Substitutions in an antibody Fv directed at acylphosphatase

The target was acylphosphatase: MIGSHISIYGEVQGSGFRSWAKEESLKLNLSGWARKASDGSIEIFVQGEQESVNSFISLCWDGPSFAHVDDVLAQDGQHDEGLVGFEIY

The starting Fv, numbered sequentially along each chain, was: VH: DVQLVESGGGLVQPGGSLRLSCTVSGITSGKFSVTWVRQAPGKGLEYIGYIDPSGSASYADSVKGRFTISKDTSKNTVYLQMNSLRAEDTAVYYCARGDKKYVDFDLWGQGTLVTVSS VL: DIQMTQSPSTLSASVGDRVTITCQSSQNLGYLNRLSWYQQKPGKAPKLLIYWASSLQSGVPSRFSGSGSGTEFTLTISSLQPDDFATYYCAGGIDSSPFTFGQGTKLEIK

Here is the predicted structure of the unmutated complex.
Amino acid sequence: MIGSHISIYGEVQGSGFRSWAKEESLKLNLSGWARKASDGSIEIFVQGEQESVNSFISLCWDGPSFAHVDDVLAQDGQHDEGLVGFEIY
Amino acid sequence: DVQLVESGGGLVQPGGSLRLSCTVSGITSGKFSVTWVRQAPGKGLEYIGYIDPSGSASYADSVKGRFTISKDTSKNTVYLQMNSLRAEDTAVYYCARGDKKYVDFDLWGQGTLVTVSS
Amino acid sequence: DIQMTQSPSTLSASVGDRVTITCQSSQNLGYLNRLSWYQQKPGKAPKLLIYWASSLQSGVPSRFSGSGSGTEFTLTISSLQPDDFATYYCAGGIDSSPFTFGQGTKLEIK
């Protein structure tokens, strides 16, 4: 099991990105969280099977229909064994 | 439809300076990243530097102190300022997009040639 | 910093052959296997083939595959086509260090 911290840049806040991320993560059997960042980005953490984490990162380049994604930056994240489901903050 | 186009290459004498540009089209904000990679004639690929969406830059040891990466978000353009040029800096310079930490550069410009010669 | 070592430096093969190129990193690349493979033809920019060691980039033929983890990685072309004669590079990275390219493998027609 692996984790990833993801930053989504573009016209992404106010687009329903965090709710979309929750839906997609659950389809992929991922747990995690999403929040708005003060720099206008969306921060996401996901954890689960490597192929599912990779798929989720790829989907972030598209995002929900009202988002315009300019960049997706992902980095290794430590697995959090206490985290179940997907939280929106 | 994201595209990257490098420009500004040319002939320069050792010790001289040159500024390259990487213009990014098809983006909606100034929050994008660019990596610079060069290739000397007949040689392999070499990482030069990176600028993240916030405008923070990092550099390979071979160019640190001589090269500066900056971004003009109003023009969606990244600059590579090259100073104190050496013959070893002769190369085709590419800009690329992708996450440098995951090494997934899916888009590359066409490259611009810099020749450092007397 | 990470060193990426490719082998062989040059490989001669025929259309239809199965070829394998290897890449070894000086450090473990972590759980996400931050290793990618690029194809480059003369006068052209590199083209991404494989990312995260084994994920096939969109539009790349399925005869290309990647495998490996940790420090050892392979690119395999299952049945070589005329279009596949090119130079191949691996590149790898970790969070704490700049990524680096391997020195390249030139794949030539036999």

All structures and binding outcomes described here were computed, and none was measured.

The first variant changed S to R at position H:33 of the heavy chain, and W to I at L:52 and D to I at L:95 of the light chain. It came out far behind the starting design in the prediction. H:S33 had hydrogen-bonded to target D71, L:W52 had rested against target N54 and I57, and L:D95 had lain near the like charge of target D76. Any relief of that repulsion was apparently outweighed, but no reliable pose emerged to show how.

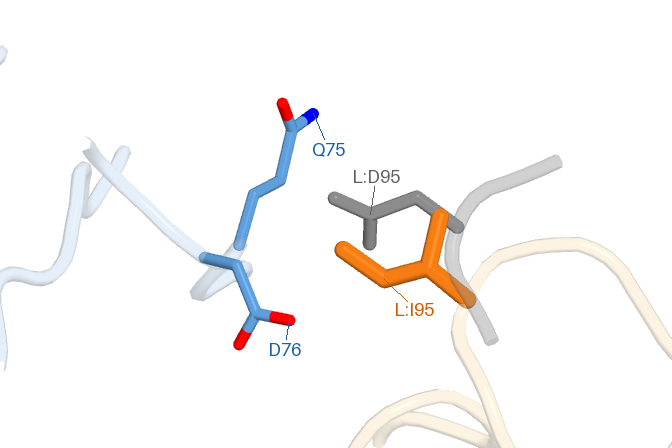
D to I at L:95 near target Q75 and D76, with the old side chain gray, the new one orange and target residues blue. In every panel, a dashed line is a polar contact in that particular model; the text counts only contacts that most of the models share.

Y to F at H:102 and L:31, L to F at L:32 and D to V at L:95 together also fell far behind in the prediction. H:Y102, in CDR-H3, had hydrogen-bonded to target S4, while the two CDR-L1 residues covered target I2. Phenylalanine lacks tyrosine's hydroxyl and is bulkier than leucine, but the complex was too uncertain to assign blame.

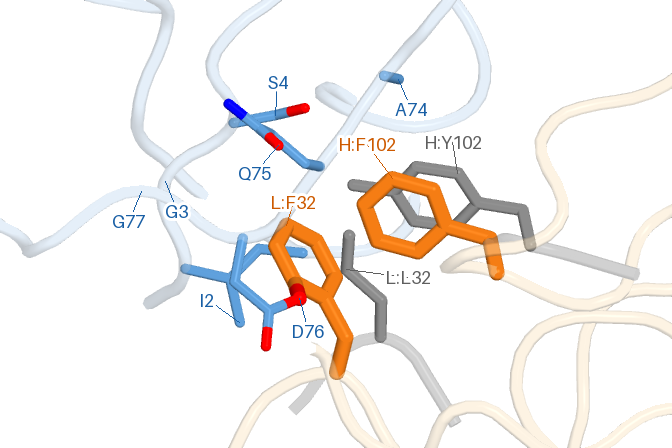
L to F at L:32 and Y to F at H:102, with target I2, S4, A74 and D76.

A single substitution in CDR-H3, D to M at position H:99, came out ahead in the prediction and gave the new working design. The aspartate had touched target L73 and hydrogen-bonded to the backbone of A74. The methionine instead bonded through its own backbone to target W61. A flexible, uncharged side chain probably suited this largely hydrophobic patch better than a carboxylate, which is costly to remove from water.

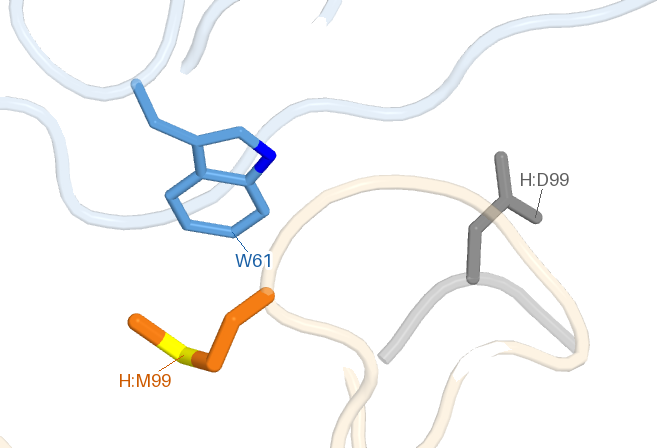
D to M at H:99 beside target W61, with the old binder laid onto the new pose.

Next came K to N at H:101, Y to L at L:31 and I to N at L:94. The prediction put this variant ahead, and all three were kept. L:L31 preserved the tyrosine's contact with target I2 and added a backbone hydrogen bond to D76, although L:L32 stopped packing against that aspartate. The other two positions made little or no contact, so L:31 was a plausible but unproven source of the gain.

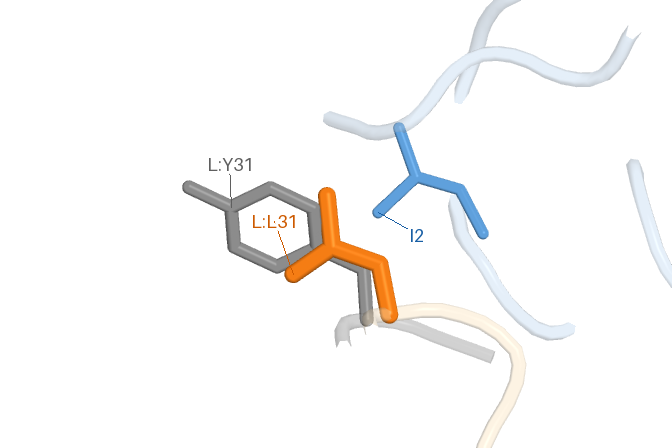
Y to L at L:31 beside target I2.

The fifth variant combined G to N at H:30 and N to S at H:101 with two reversions, L to Y at L:31 and N to I at L:94. It finished far behind in the prediction. The tyrosine still covered target I2, but its backbone bonded to Q50 rather than D76, and H:G26 lost a backbone hydrogen bond to target H68. Replacing the flexible glycine at H:30 may have distorted CDR-H1.

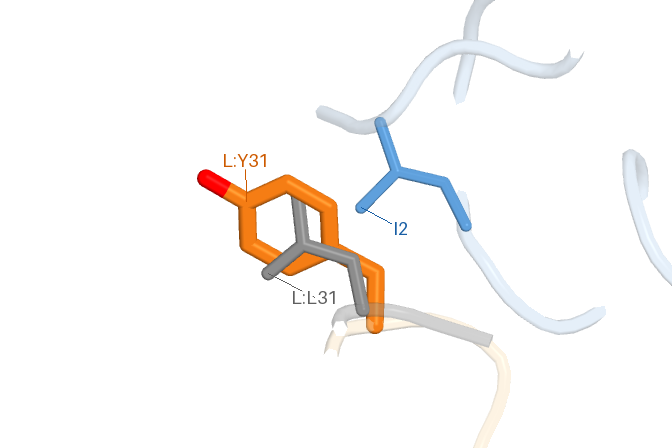
L to Y at L:31 beside target I2.

With F to Y at H:32, G to S at H:55, D to N at H:104 and F to L at L:99, the design came out behind in the prediction. Either ring at H:32 only grazed target D70 and D71, and the other positions made no lasting contact. The harm seemed indirect: H:R97 and L:R34 lost hydrogen bonds to the target backbone at D70 and A74, and H:Y102 left target L73.

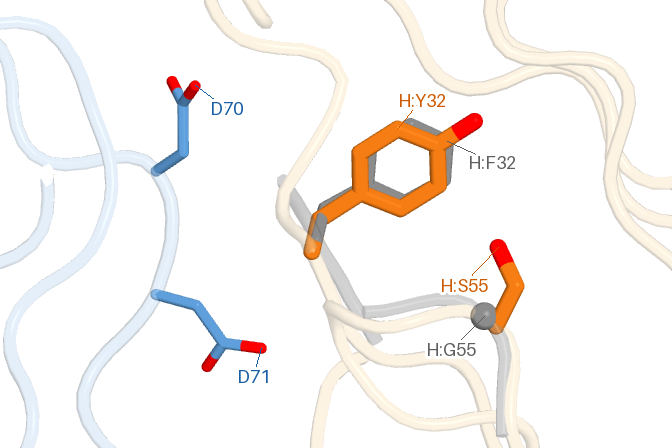
F to Y at H:32 and G to S at H:55, with target D70 and D71.

S to T at H:33, R to F at H:97 and G to T at L:30 left the next variant far behind in the prediction, without a dependable pose. H:S33 had held target D71 through both backbone and side chain, an arrangement that threonine's extra methyl might crowd. Phenylalanine could not reproduce the arginine's hydrogen bond to the backbone of target D70.

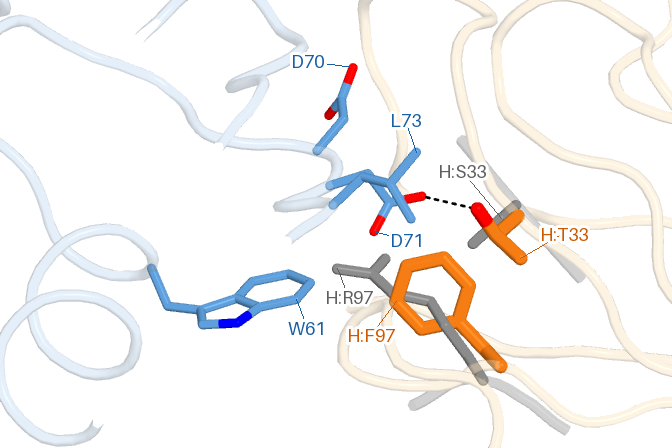
R to F at H:97 and S to T at H:33, with target W61, D70, D71 and L73.

The eighth variant carried G to S at H:55, V to A at H:103, D to S at H:106 and R to G at L:34. It moved ahead in the prediction and became the working design. Removing the CDR-L1 arginine sacrificed a salt bridge to target D76 and a hydrogen bond to A74, and H:Y102 lost contact with target L73. However, H:M99 now packed against target V72 and L73, and L:L31 against D76. The three substituted heavy-chain positions had no steady contact, and the smaller side chains may simply have let neighbouring residues settle closer.

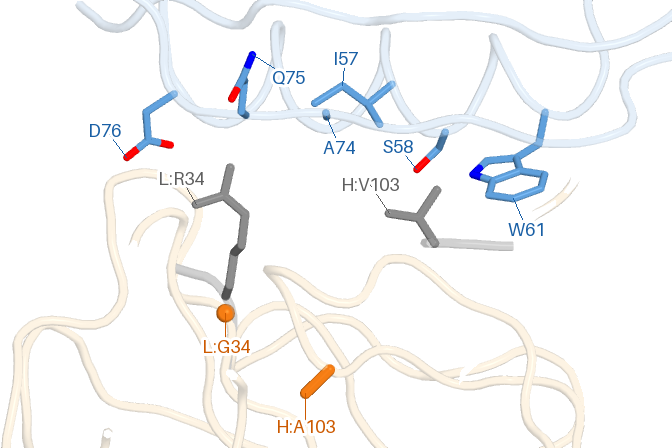
R to G at L:34 and V to A at H:103, with target I57, W61, A74 and D76.

Changing Y to P at H:102, L to G at L:31 and D to L at L:95 put the design behind in the prediction. Proline gave up the tyrosine's contact with target A74. Glycine kept a backbone bond to target D76 but had no side chain to cover I2. In CDR-L3, L:L95 still touched target Q75 but lacked the aspartate's hydrogen bond to the D76 backbone. New contacts from L:L32 evidently did not compensate.

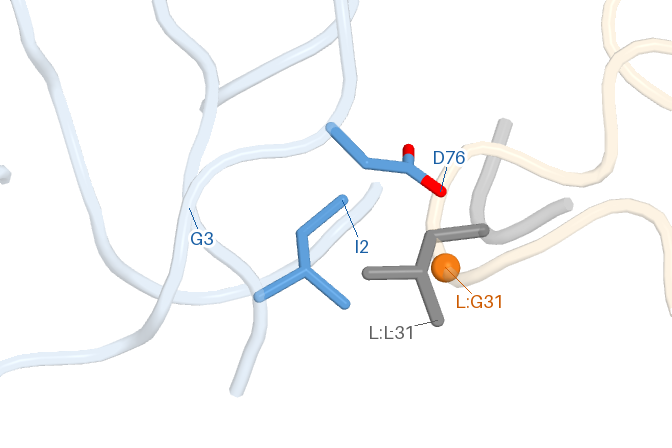
L to G at L:31, with target I2, G3 and D76.

The tenth variant, S to L at H:33, P to T at H:53 and M to W at H:99, trailed far behind in the prediction. It removed the hydroxyl that bonded to target D71, the CDR-H2 proline lying against target Y9, D71 and L73, and the methionine spanning target I57, V72, L73 and A74. The larger replacements may not have fitted, though no trustworthy pose was available to confirm this.

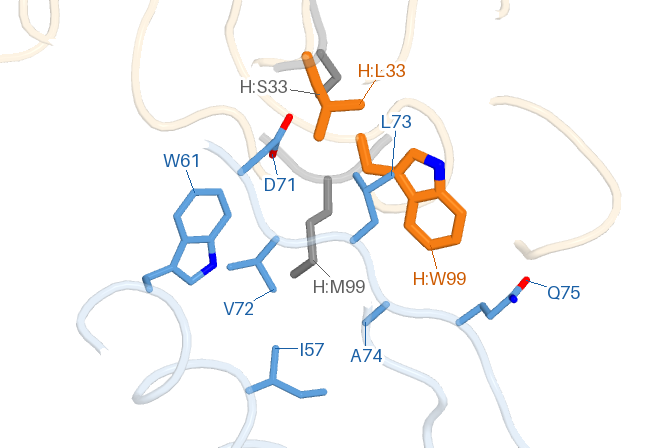
M to W at H:99 and S to L at H:33, laid onto the earlier design's pose, with target I57, W61, D71 and L73.

S to R at H:54 was then tried with three reversions: A to V at H:103, L to Y at L:31 and G to R at L:34. The set came out behind in the prediction. H:R54 reached target Y9 and formed a salt bridge with D39, and L:R34 recovered its bonds to target A74 and D76. Meanwhile H:M99 lost its packing against target V72 and L73. As in the eighth variant, the design with more salt bridges fared worse, perhaps because exposed ion pairs barely repay the cost of shedding water.

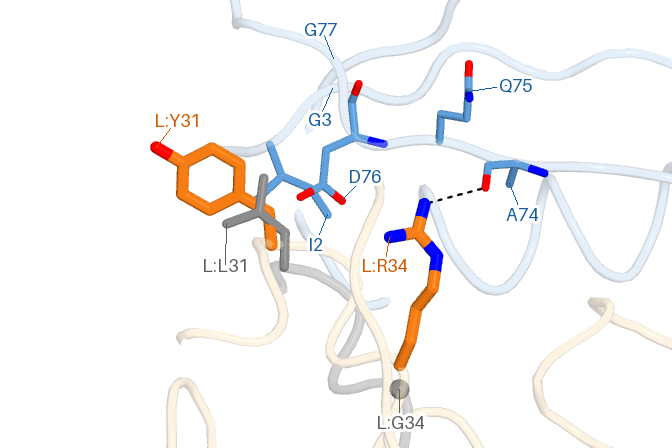
L to Y at L:31 and G to R at L:34, with target I2, A74 and D76.

D to S at H:104, S to T at L:55 and F to L at L:99 came out ahead in the prediction and were carried forward. Only L:T55, in CDR-L2, reached the target, brushing N54, and H:M99 lost its contacts with target V72 and L73. These contacts did not explain the gain.

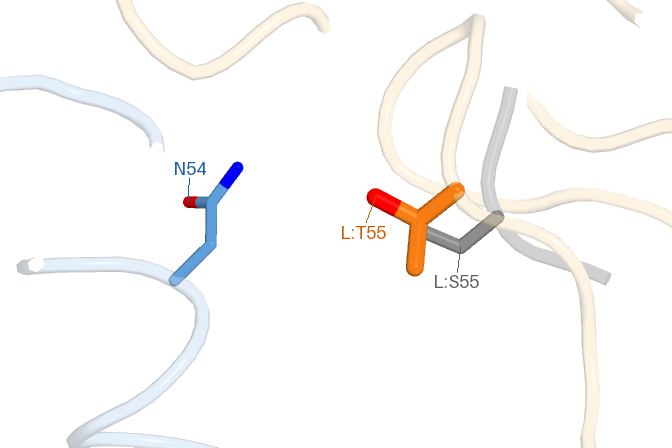
S to T at L:55 beside target N54.

The thirteenth variant changed S to N at H:29, P to W at H:53 and W to V at L:52, and the prediction placed it far behind. H:S29 had bonded to target D70 through backbone and side chain. Tryptophan may have been too large for the proline's place by target Y9, and valine too short to cover target N54 and I57, but the pose was unresolved.

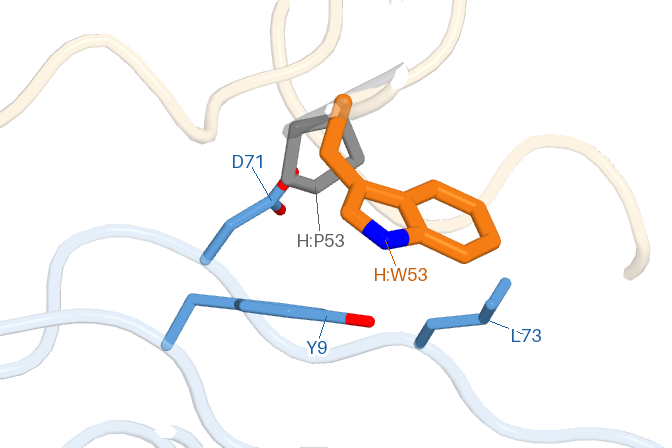
P to W at H:53, with target Y9, D71 and L73.

Y to H at H:50, R to N at H:97 and Y to M at H:102 likewise ended far behind in the prediction, with no credible pose. H:Y50 had only skimmed target L73. Asparagine was probably too short to reach the backbone of target D70 as H:R97 had, and methionine replaced the aromatic residue lying against target A74.

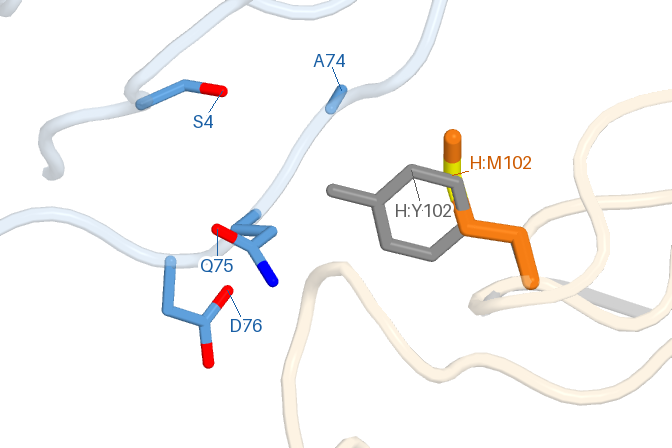
Y to M at H:102, with target S4, A74, Q75 and D76.

A variant with I to F at H:27, S to N at H:29, L to Y at L:32 and D to P at L:95 came out behind in the prediction. H:F27 still touched target D70, and L:Y32 added contacts with target G3 and D76. However, H:N29 bonded to the backbone of target G10 instead of to D70, and both L:95 and L:31 lost hydrogen bonds to target D76. Those losses plausibly outweighed the additions.

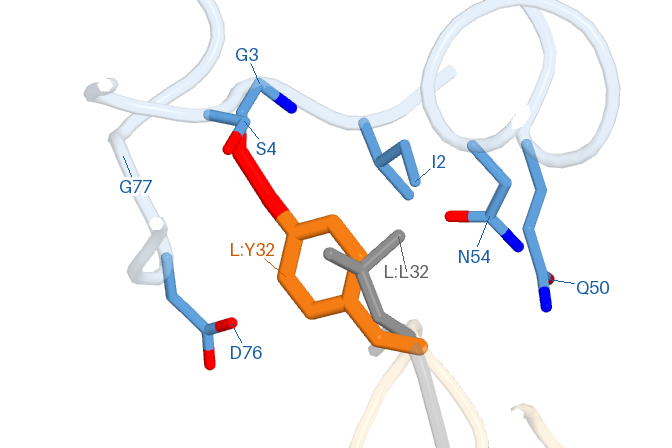
L to Y at L:32, with target I2, G3 and D76.

The best design was the twelfth variant, which also inherited the substitutions of the third, fourth and eighth, and came out far ahead of the start in the prediction: VH: DVQLVESGGGLVQPGGSLRLSCTVSGITSGKFSVTWVRQAPGKGLEYIGYIDPSSSASYADSVKGRFTISKDTSKNTVYLQMNSLRAEDTAVYYCARGMKNYASFSLWGQGTLVTVSS VL: DIQMTQSPSTLSASVGDRVTITCQSSQNLGLLNGLSWYQQKPGKAPKLLIYWASTLQSGVPSRFSGSGSGTEFTLTISSLQPDDFATYYCAGGNDSSPLTFGQGTKLEIK

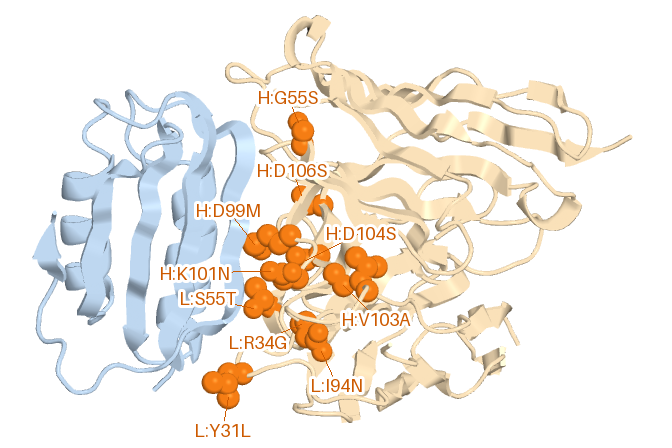
The final complex, with the target pale blue, the binder pale orange and side chains that differ from the start as orange spheres.

The predictions favored a binder that met target D70 and D71 with small hydroxyl side chains at H:28, H:29 and H:33, supported by H:R97 and a compact H:P53. They favored flexible, nonpolar methionine at H:99 beside target I57 and W61, the only substitution tested alone. The best design also placed L:W52 against target N54 and I57, H:N101 and H:Y102 at target A74, and leucines at L:31 and L:32 over target I2, with glycine rather than arginine at L:34.

The changes to avoid, all inferred from combined substitutions, were added bulk at H:29, H:33 or H:53 and replacement of H:R97, H:Y102 or L:W52. Charge pairing alone was a poor guide to predicted binding: the variant that added salt bridges fell behind, as did every variant that replaced L:D95, despite its closeness to target D76.